Design review of a nanobody against a small ribosomal subunit protein uS7 domain-containing protein

The target was a small ribosomal subunit protein uS7 domain-containing protein, possibly just one domain of it: MEFVEEAFKIIEKKTKENPIKVFVKAIENAAPREEVVSIEYGGARYPKAVECAPQRRIDLALRYFVQGAYHSCFNKKKSFAESLAEEIINAYNLNKNSFAITKKLELERQADSAR

The starting nanobody, numbered sequentially along its chain, was: DVQLVESGGGVVQPGGSLRLSCVASGYTSGLLFMGWYRQAPGKEREKVAHIGDDGTILYADSAKGRFTISRDESKNTVYLQMNSLRPEDTAAYYCRAISVRRLRFYWGQGTLVTVSS

Predicted structure:
């Protein structure tokens, strides 16, 4: 659990707020409500928008936080915990620099198109 | 919990090849990135190559062009093909995985690679 504790210390220092509160809000902001699945009809595949189950919404948000942080710190001096804290803070603030916010908006845009 | 077991290390001559394997078992849902670190005697542990569940592949500069990371999702296994090995590649190689559901890293016990004449 080392990187989560370190990330929360960084979040508290930078935001002066309870890091658990920041984290929960970041998840709410980054969790997509809908996603696209492929359905097959008449030998062709079509996109269809479906609602994400509550647990899957949380899983997707956490996945995006981790993916964004991992890409941000690989081959750099910045630690994974620093990158994760920045990603969570950006998502908390609805900042488009957040990988998770960008992925959520892209996913929901795709779902809107498939409706 | 998650267990990682490395294999495939050994002694090889310069210019030779080795293929390392890392098998994940236990609670493996939610593993996002798996990859390899190495630690030579007296040195800090360093990144080598990492592969994500999204298809992302990341190589450290020391590995580019010589090492190839790959994944067999059906077996929860990640491979590191190491070609054109040099004496400076001598190290203990460790597998690491990150779990989104547990929000933590998991490490294997390591496999030793020795490149020498």
């Amino acid at each position: 659990m080392e990187f989560v504790e370190e990330a929360f210390k960084i979040i508290e220092k930078k935001t002066k707020e309870n890091p658990i509160k920041v984290f929960v809000k970041a998840i709410e902001n980054a969790a997509p409500r809908e996603e696209v699945v492929s359905i097959e009809y008449g030998g062709a595949r079509y996109p269809k928008a479906v609602e994400c189950a509550p647990q899957r919404r949380i899983d997707l948000a956490l996945r995006y936080f981790v993916q964004g942080a991992y890409h941000s710190c690989f081959n750099k001096k910045k630690s994974f915990a620093e990158s994760l804290a920045e990603e969570i803070i950006n998502a908390y603030n609805l900042n488009k620099n957040s990988f998770a916010i960008t992925k959520k908006l892209e996913l929901e845009r795709q779902a809107d198109s498939a409706r | 919990d998650v267990q990682l077991v490395e294999s495939g290390g050994g002694v090889v001559q310069p210019g030779g090849s080795l293929r390392l394997s890392c098998v994940a078992s236990g609670y493996t849902s939610g593993l996002l990135f798996m990859g390899w670190y190495r630690q030579a005697p007296g040195k800090e542990r360093e990144k080598v190559a990492h592969i994500g569940d999204d298809g992302t592949i990341l190589y450290a500069d020391s590995a580019k062009g010589r090492f190839t990371i790959s994944r067999d999702e059906s077996k929860n296994t990640v491979y590191l093909q190491m070609n054109s090995l040099r004496p400076e590649d001598t190290a203990a190689y460790y597998c690491r995985a990150i779990s989104v559901r547990r929000l933590r890293f998991y490490w294997g016990q390591g496999t030793l690679v020795t490149v020498s004449s």

All structures and outcomes here were computed predictions, and none was measured in an assay.

The first mutant changed binder arginine 102 to valine and phenylalanine 105 to isoleucine, both in CDR3. The predicted effect on affinity was detrimental. Arg102 had made no steady contact, whereas Phe105 had rested against the target's Phe3 and Phe80. Losing that aromatic packing may have mattered, but the mutant could not be placed reliably on the target. The starting design remained the parent sequence.

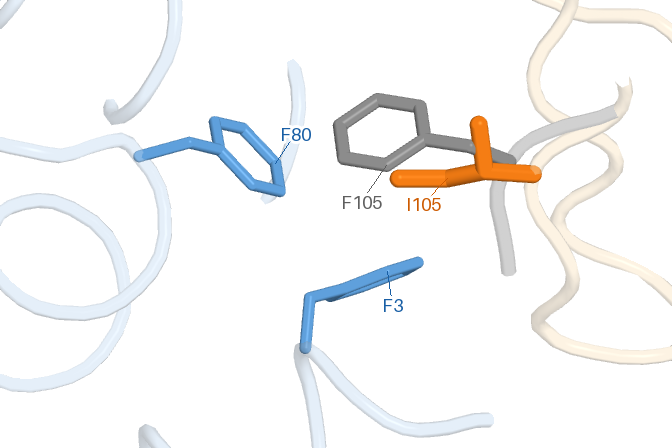
Phenylalanine 105 to isoleucine beside target Phe3 and Phe80, with the old side chain gray, the new one orange and target residues blue. Each close-up shows one of several predicted models, with close polar atoms joined by dashes; the description keeps to bonds found in a majority of the models.

Swapping leucine 58 to tyrosine in CDR2, with phenylalanine 105 to aspartate, seemed to hurt predicted binding badly. Leu58 had lain against target Tyr70 and Phe74, so both swaps put more polar groups where the binder had met aromatic rings. No dependable pose emerged to show which was responsible, and neither was kept.

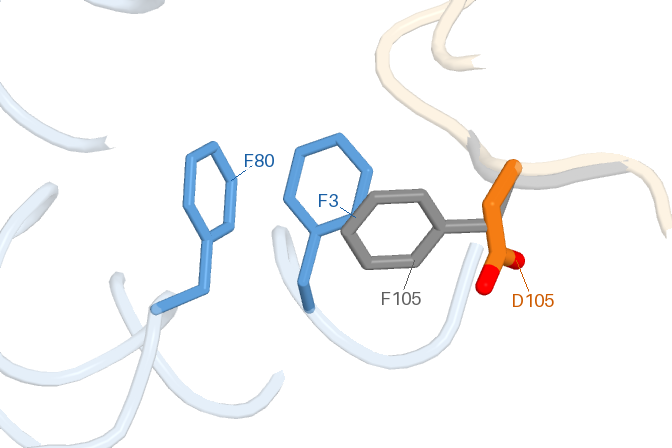
Phenylalanine 105 to aspartate, overlaid on the parent's pose, with target Phe3 and Phe80.

Valine 100 to isoleucine in CDR3, paired with phenylalanine 105 to aspartate, was predicted to weaken binding. Val100 had packed against target Leu62, but the larger Ile100 only grazed it and its helical neighbours. Asp105 merely brushed target Met1 and Phe3, and neither it nor binder Ile98 reached target Phe80. Looser hydrophobic packing along CDR3 was a plausible cause, and the mutant was dropped.

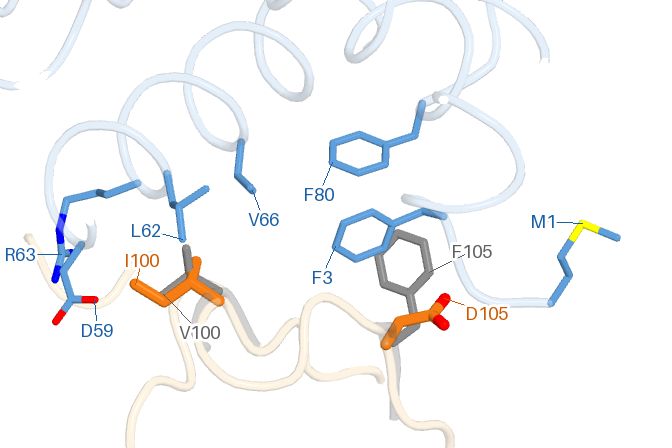
Valine 100 to isoleucine and phenylalanine 105 to aspartate, with target Met1, Phe3, Asp59, Leu62, Arg63, Val66 and Phe80.

For phenylalanine 33 to threonine in CDR1 and aspartate 53 to serine in CDR2, the computed effect on affinity was detrimental. Phe33 had covered target Gln67 and Tyr70, while the small threonine held no lasting contact. Ser53 traded a salt bridge with target Arg63 for a hydrogen bond to Gln67, and binder His50 lost its hydrogen bond to target Tyr70. The new polar contacts apparently did not repay these losses, and the parent sequence stood.

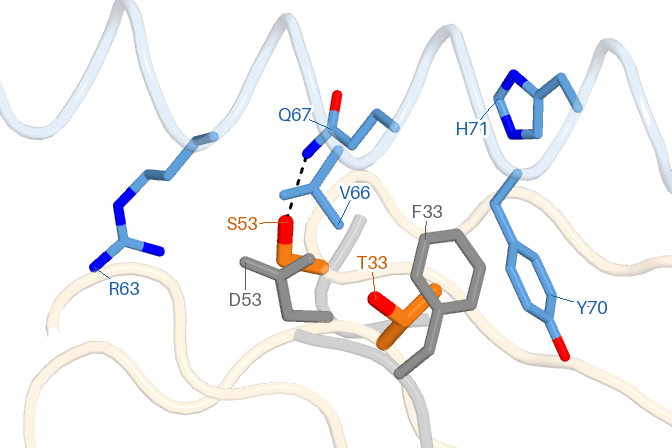
Phenylalanine 33 to threonine and aspartate 53 to serine, with target Arg63, Val66, Gln67, Tyr70 and His71.

Leucine 32 to glutamate in CDR1, with histidine 50 to methionine in CDR2, seemed to help modelled binding. Glu32 stayed against target Arg63, without a salt bridge, and gave up leucine's contact with Val66. Met50 lost histidine's hydrogen bond to target Tyr70 but still packed against Tyr70 and Phe74, rings that may suit a flexible, nonpolar side chain. Binder framework residue Asp61 also engaged target Asn75. Neither swap could be credited alone, and both entered the parent sequence.

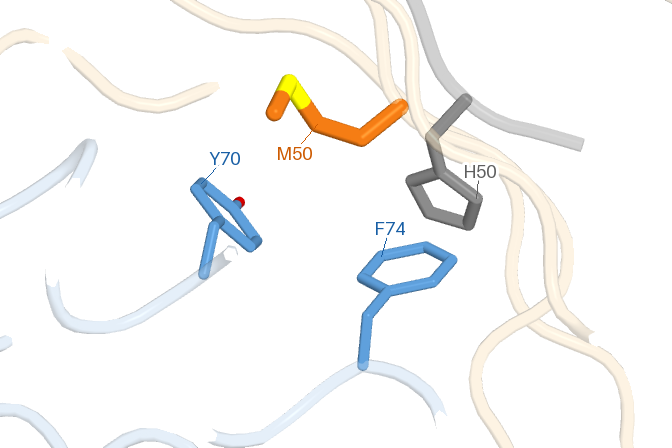
Histidine 50 to methionine, with target Tyr70 and Phe74.

Changing glutamate 32 to alanine and leucine 58 to phenylalanine was predicted to strengthen binding. Ala32 let go of target Arg63. Phe58 met the same target residues as leucine had in this parent, Tyr70, His71 and Phe74, perhaps fitting their rings better with its broad, flat face. Nearby, binder Tyr37 and Lys47 gained contacts with target Tyr70 as binder Phe33 and Arg96 lost theirs. Both swaps were carried forward.

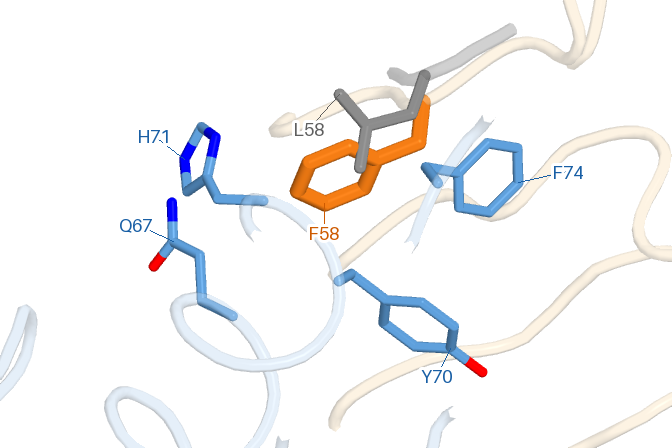
Leucine 58 to phenylalanine, with target Gln67, Tyr70, His71 and Phe74.

The next mutant took aspartate 53 to tryptophan and tyrosine 59 to glutamine, both in CDR2. The expected effect on affinity was beneficial. Trp53 replaced the salt bridge to target Arg63 with packing against Arg63 and Tyr64, as suits an indole ring beside a cation and another aromatic. That arginine also gained hydrogen bonds to the backbone of binder Ser29 and Leu31, and contact with Ala32. Gln59 simply preserved the backbone hydrogen bond to target Asn75. The pair joined the parent sequence.

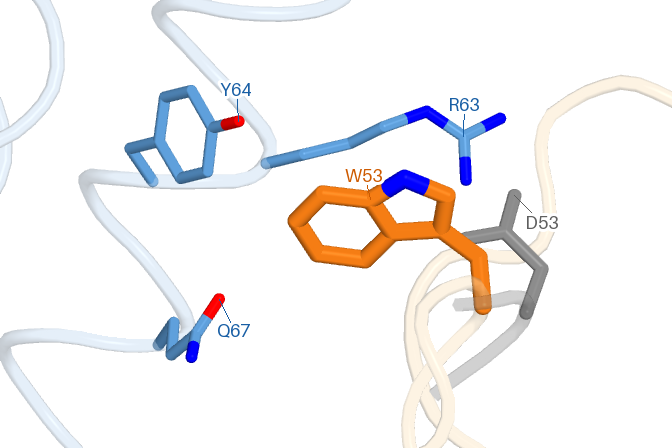
Aspartate 53 to tryptophan, with target Arg63, Tyr64 and Gln67.

Glycine 30 to leucine in CDR1, with phenylalanine 58 to tryptophan, seemed to hurt computed binding severely. Gly30 had only skimmed target Arg63, while Phe58 had nestled among target Gln67, Tyr70, His71 and Phe74. Tryptophan may have been too large, or leucine may have distorted CDR1, but without a trustworthy pose both ideas stayed conjecture. The mutant was discarded.

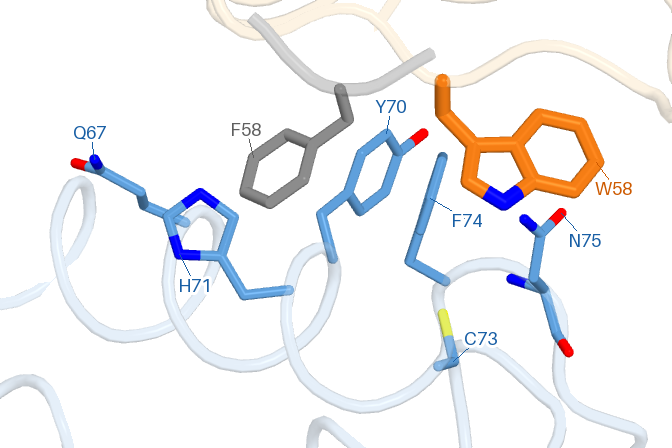
Phenylalanine 58 to tryptophan, with target Gln67, Tyr70, His71, Cys73, Phe74 and Asn75.

Returning glutamine 59 to tyrosine while swapping phenylalanine 105 to aspartate was predicted to leave binding about unchanged. Tyr59 kept the bond to target Asn75, which used the binder's backbone. Asp105 still touched target Phe3 but lost Phe80 and the backbone pairing with Met1. New contacts from binder Tyr37, Lys47 and Arg96 to target Tyr70 may have compensated. Phe105 thus looked dispensable in this background, though the parent sequence was retained.

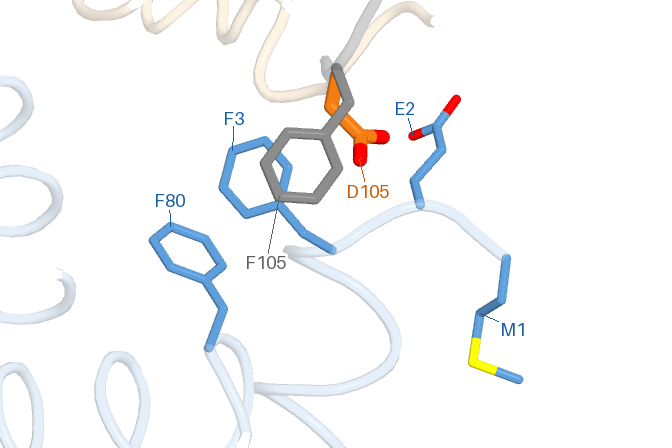
Phenylalanine 105 to aspartate, with target Met1, Glu2, Phe3 and Phe80.

With phenylalanine 58 to leucine and, in CDR3, leucine 103 to tryptophan, the predicted effect on affinity was strongly detrimental. Leu58 no longer reached target Gln67. Leu103 had both packed against target Phe3 and paired with its backbone. Trp103 spread further, onto target Val4, Phe23, Leu62 and Val66, but lost that pairing, and binder Asp61 loosened its hold on target Asn75. Wider hydrophobic contact apparently could not offset these losses, and neither swap was kept.

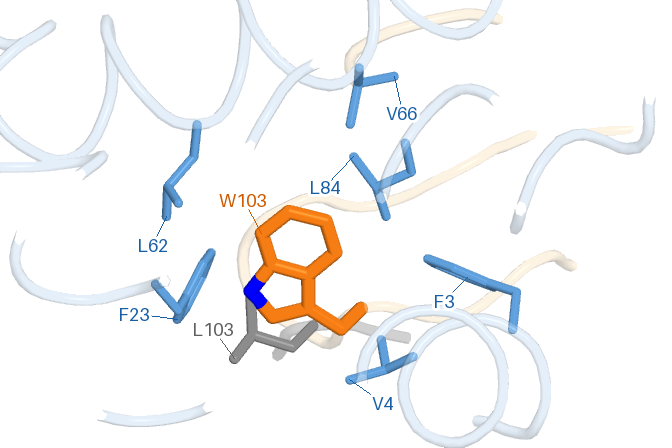
Leucine 103 to tryptophan, with target Phe3, Val4, Phe23, Leu62, Val66 and Leu84.

Leucine 31 to phenylalanine in CDR1, with phenylalanine 105 to aspartate, seemed not to matter for predicted binding. Phe31 maintained the hydrogen bond to target Arg63, a backbone contact that did not directly involve the side chain. Asp105 again kept target Phe3 while giving up Met1 and Phe80, and binder Tyr37 and Lys47 again picked up target Tyr70. The parent sequence did not change.

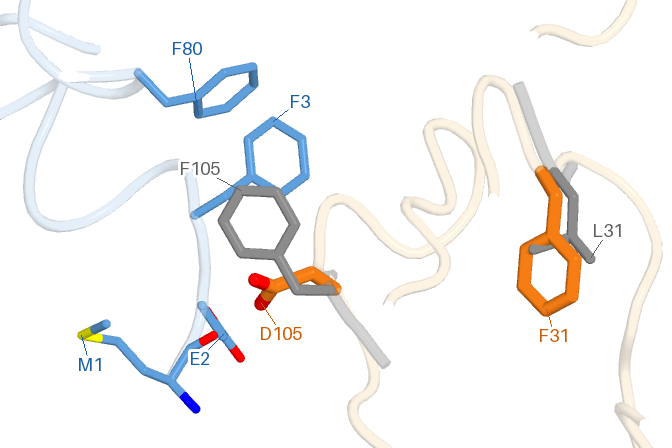
Phenylalanine 105 to aspartate and leucine 31 to phenylalanine, with target Met1, Glu2, Phe3 and Phe80.

Combining leucine 31 to phenylalanine with glutamine 59 to tyrosine was predicted to leave binding essentially as it was. The backbone hydrogen bonds to target Arg63 and Asn75 survived, and the swaps were not adopted. Because restoring Tyr59 had now been tolerated with two different partners, Trp53 was the likelier source of the gain it had shared with Gln59.

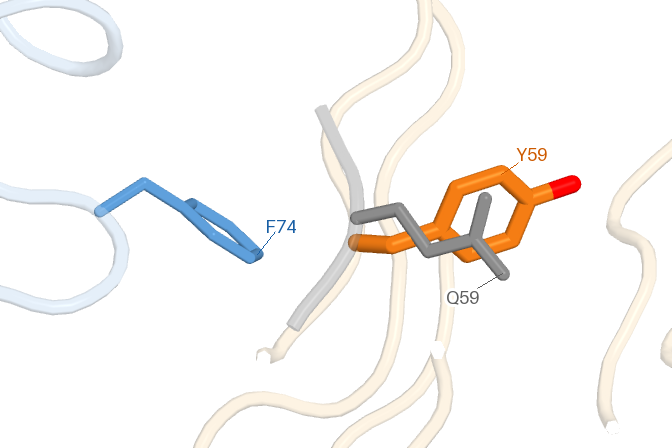
Glutamine 59 to tyrosine, with target Phe74.

For glycine 30 to phenylalanine and leucine 31 to serine, the modelled effect on affinity was detrimental. Neither new residue stayed in contact with the target, whose Arg63 lost its bonds to the binder backbone at positions 29 and 31 and its packing with Ala32. Glycine permits backbone angles that other residues resist, so replacing it may have reshaped the loop, although Ser31 could also have contributed. The mutant was set aside.

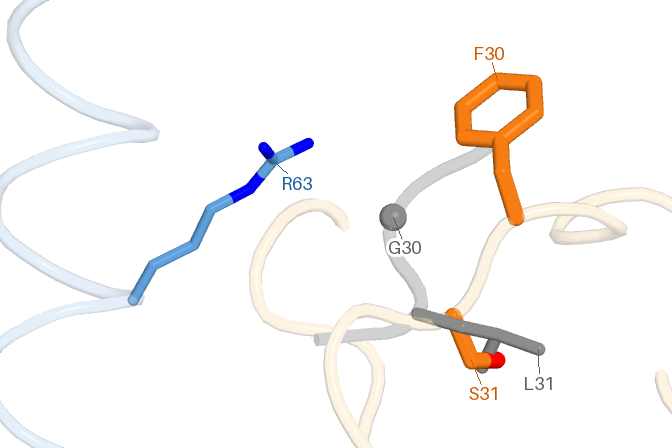
Leucine 31 to serine and glycine 30 to phenylalanine, with target Arg63.

Serine 29 to aspartate in CDR1, with phenylalanine 58 to isoleucine, seemed to hurt binding in the prediction. Despite its complementary charge, Asp29 hardly reached target Arg63, and the backbone hydrogen bonds from binder positions 29 and 31 disappeared. Ile58 held target Tyr70, His71 and Phe74 but, like leucine, missed Gln67. Either the disturbed loop or the missing ring could have been responsible, and the parent sequence stayed.

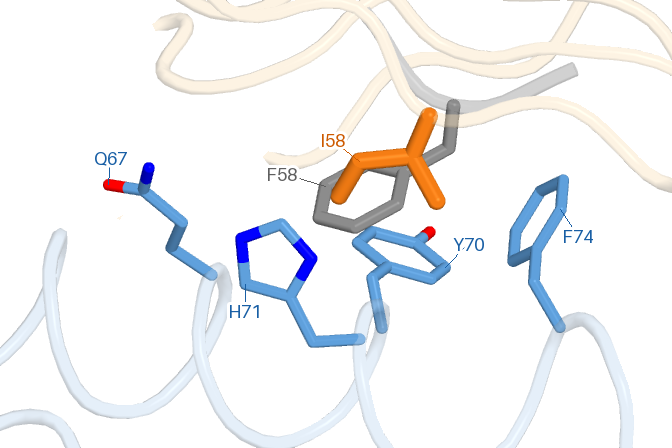
Phenylalanine 58 to isoleucine, with target Gln67, Tyr70, His71 and Phe74.

Swapping glycine 30 to leucine and, in CDR2, aspartate 54 to glutamate was predicted to weaken binding greatly. Gly30 and Asp54 had made only glancing contact with target Arg63 and Gln67 respectively, and their replacements made none that persisted. The CDR1 backbone again released target Arg63, and binder Phe33 came off target Tyr70. This pointed to a structural role for Gly30, though it was never changed alone. Both swaps were dropped.

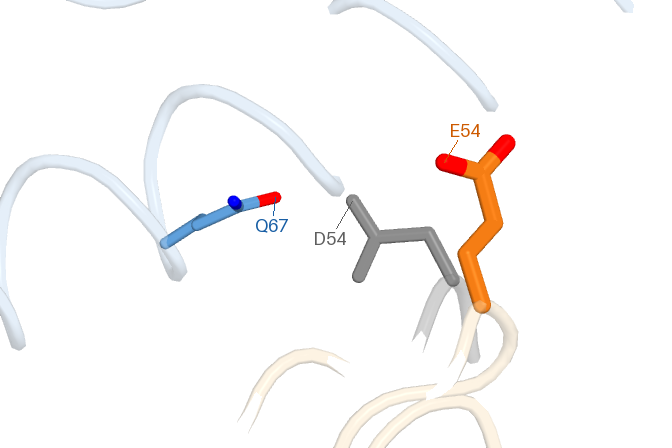
Aspartate 54 to glutamate, with target Gln67.

Another mutant changed glutamine 59 to glycine and leucine 103 to valine. The expected effect on affinity was sharply detrimental. Both original residues had made backbone hydrogen bonds, to target Asn75 and Phe3 respectively. Glycine might have made CDR2 too flexible, and the shorter valine might have fitted Phe3 poorly, but the complex was too uncertain to show either. The parent sequence was kept.

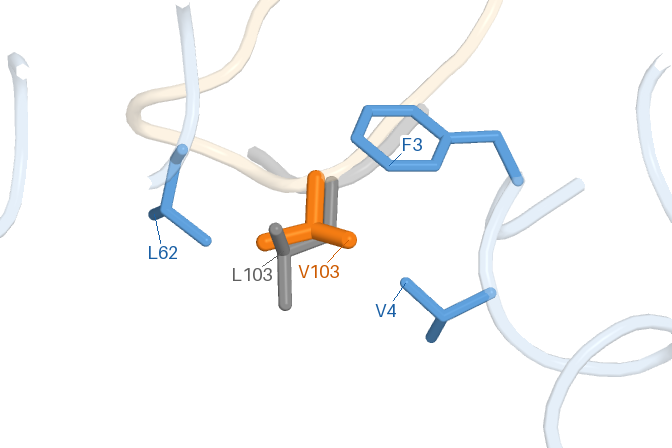
Leucine 103 to valine, overlaid on the parent's pose, with target Phe3, Val4 and Leu62.

Valine 100 to tyrosine and arginine 104 to histidine, both in CDR3, seemed to hurt modelled binding greatly. Tyr100 kept valine's contacts with target Leu62 and Arg63, adding Val66 and a hydrogen bond to Asp59. However, binder Ser29, Leu31 and Ala32 all lost target Arg63, suggesting that the large ring displaced CDR1. Arg104 had lain along target Met1 and Glu2, whereas His104 only brushed Glu2 and Phe3. Neither swap went forward.

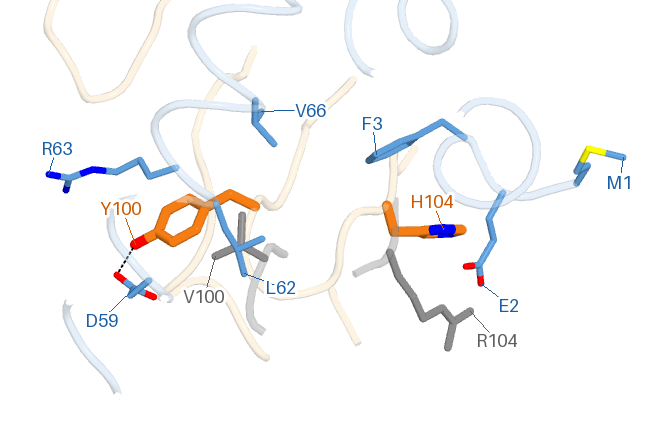
Valine 100 to tyrosine and arginine 104 to histidine, with target Met1, Glu2, Phe3, Asp59, Leu62, Arg63 and Val66.

Phenylalanine 33 to glycine, with serine 99 to tyrosine in CDR3, was predicted to weaken binding by a wide margin. Gly33 removed the ring that had covered target Val66, Gln67 and Tyr70. Ser99 had just grazed target Phe3, and Tyr99 found no stable partner. Binder Ser29 and Ala32 also parted from target Arg63. As with Thr33, the result suggested that this position needed bulk against the helix, and the mutant was rejected.

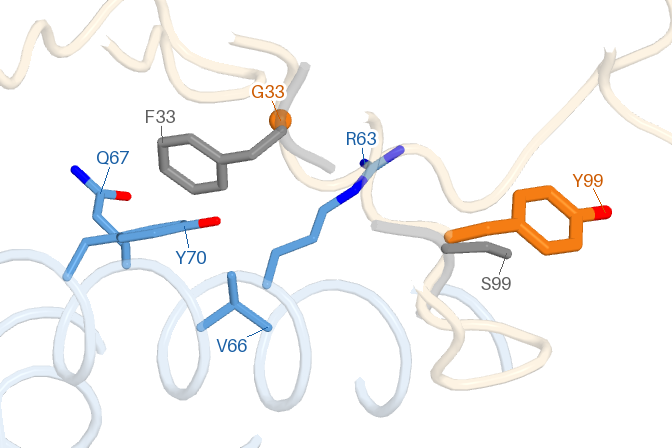
Phenylalanine 33 to glycine and serine 99 to tyrosine, with target Arg63, Val66, Gln67 and Tyr70.

The best design overall was the seventh mutant, which differed from the start by Ala32, Met50, Trp53, Phe58 and Gln59. It was predicted to bind far better than the starting nanobody, through a confidently modelled interface.

Its sequence was: DVQLVESGGGVVQPGGSLRLSCVASGYTSGLAFMGWYRQAPGKEREKVAMIGWDGTIFQADSAKGRFTISRDESKNTVYLQMNSLRPEDTAAYYCRAISVRRLRFYWGQGTLVTVSS

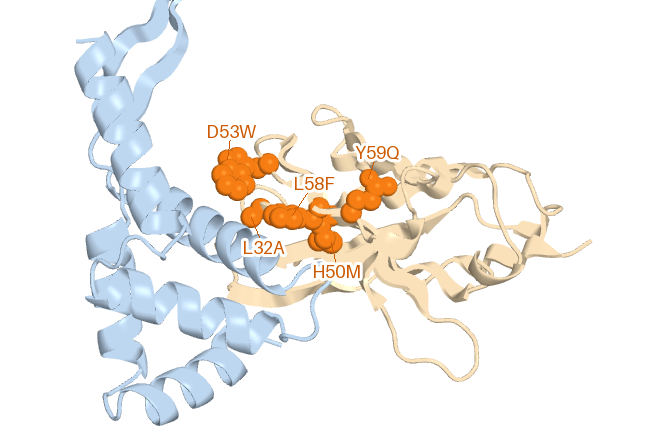
The whole final complex, with the target pale blue, the binder pale orange and side chains that differ from the start as orange spheres.

The predictions favored a binder that covered the target's helix from Arg63 to His71, and the adjoining Phe74, with aromatic and other nonpolar side chains: phenylalanine at 33 and 58, methionine at 50 and tryptophan at 53. They favored surrounding target Arg63 with that tryptophan and the CDR1 backbone, keeping glycine at 30. Target Asn75 was held by binder Asp61 and the backbone at 59, where glutamine and tyrosine served alike. In CDR3, the preferred arrangement placed modest aliphatic side chains at 98, 100 and 103 against target Phe3, Leu62 and Val66, with binder Arg101 pairing with target Asp59 and binder Arg104 beside the target's N-terminus. Position 105 tolerated aspartate in the improved parent, although mutants replacing its phenylalanine in the starting design fared worse.

Because swaps came in pairs, the cautions for single positions remained inferences. The predictions disfavored mutants with bulk at 30, small residues at 33, large rings at 100 or 103, or any tested replacement for Phe58. Extra side-chain contacts generally failed to help when the backbone hydrogen bonds to target Arg63 or Phe3 were lost along the way.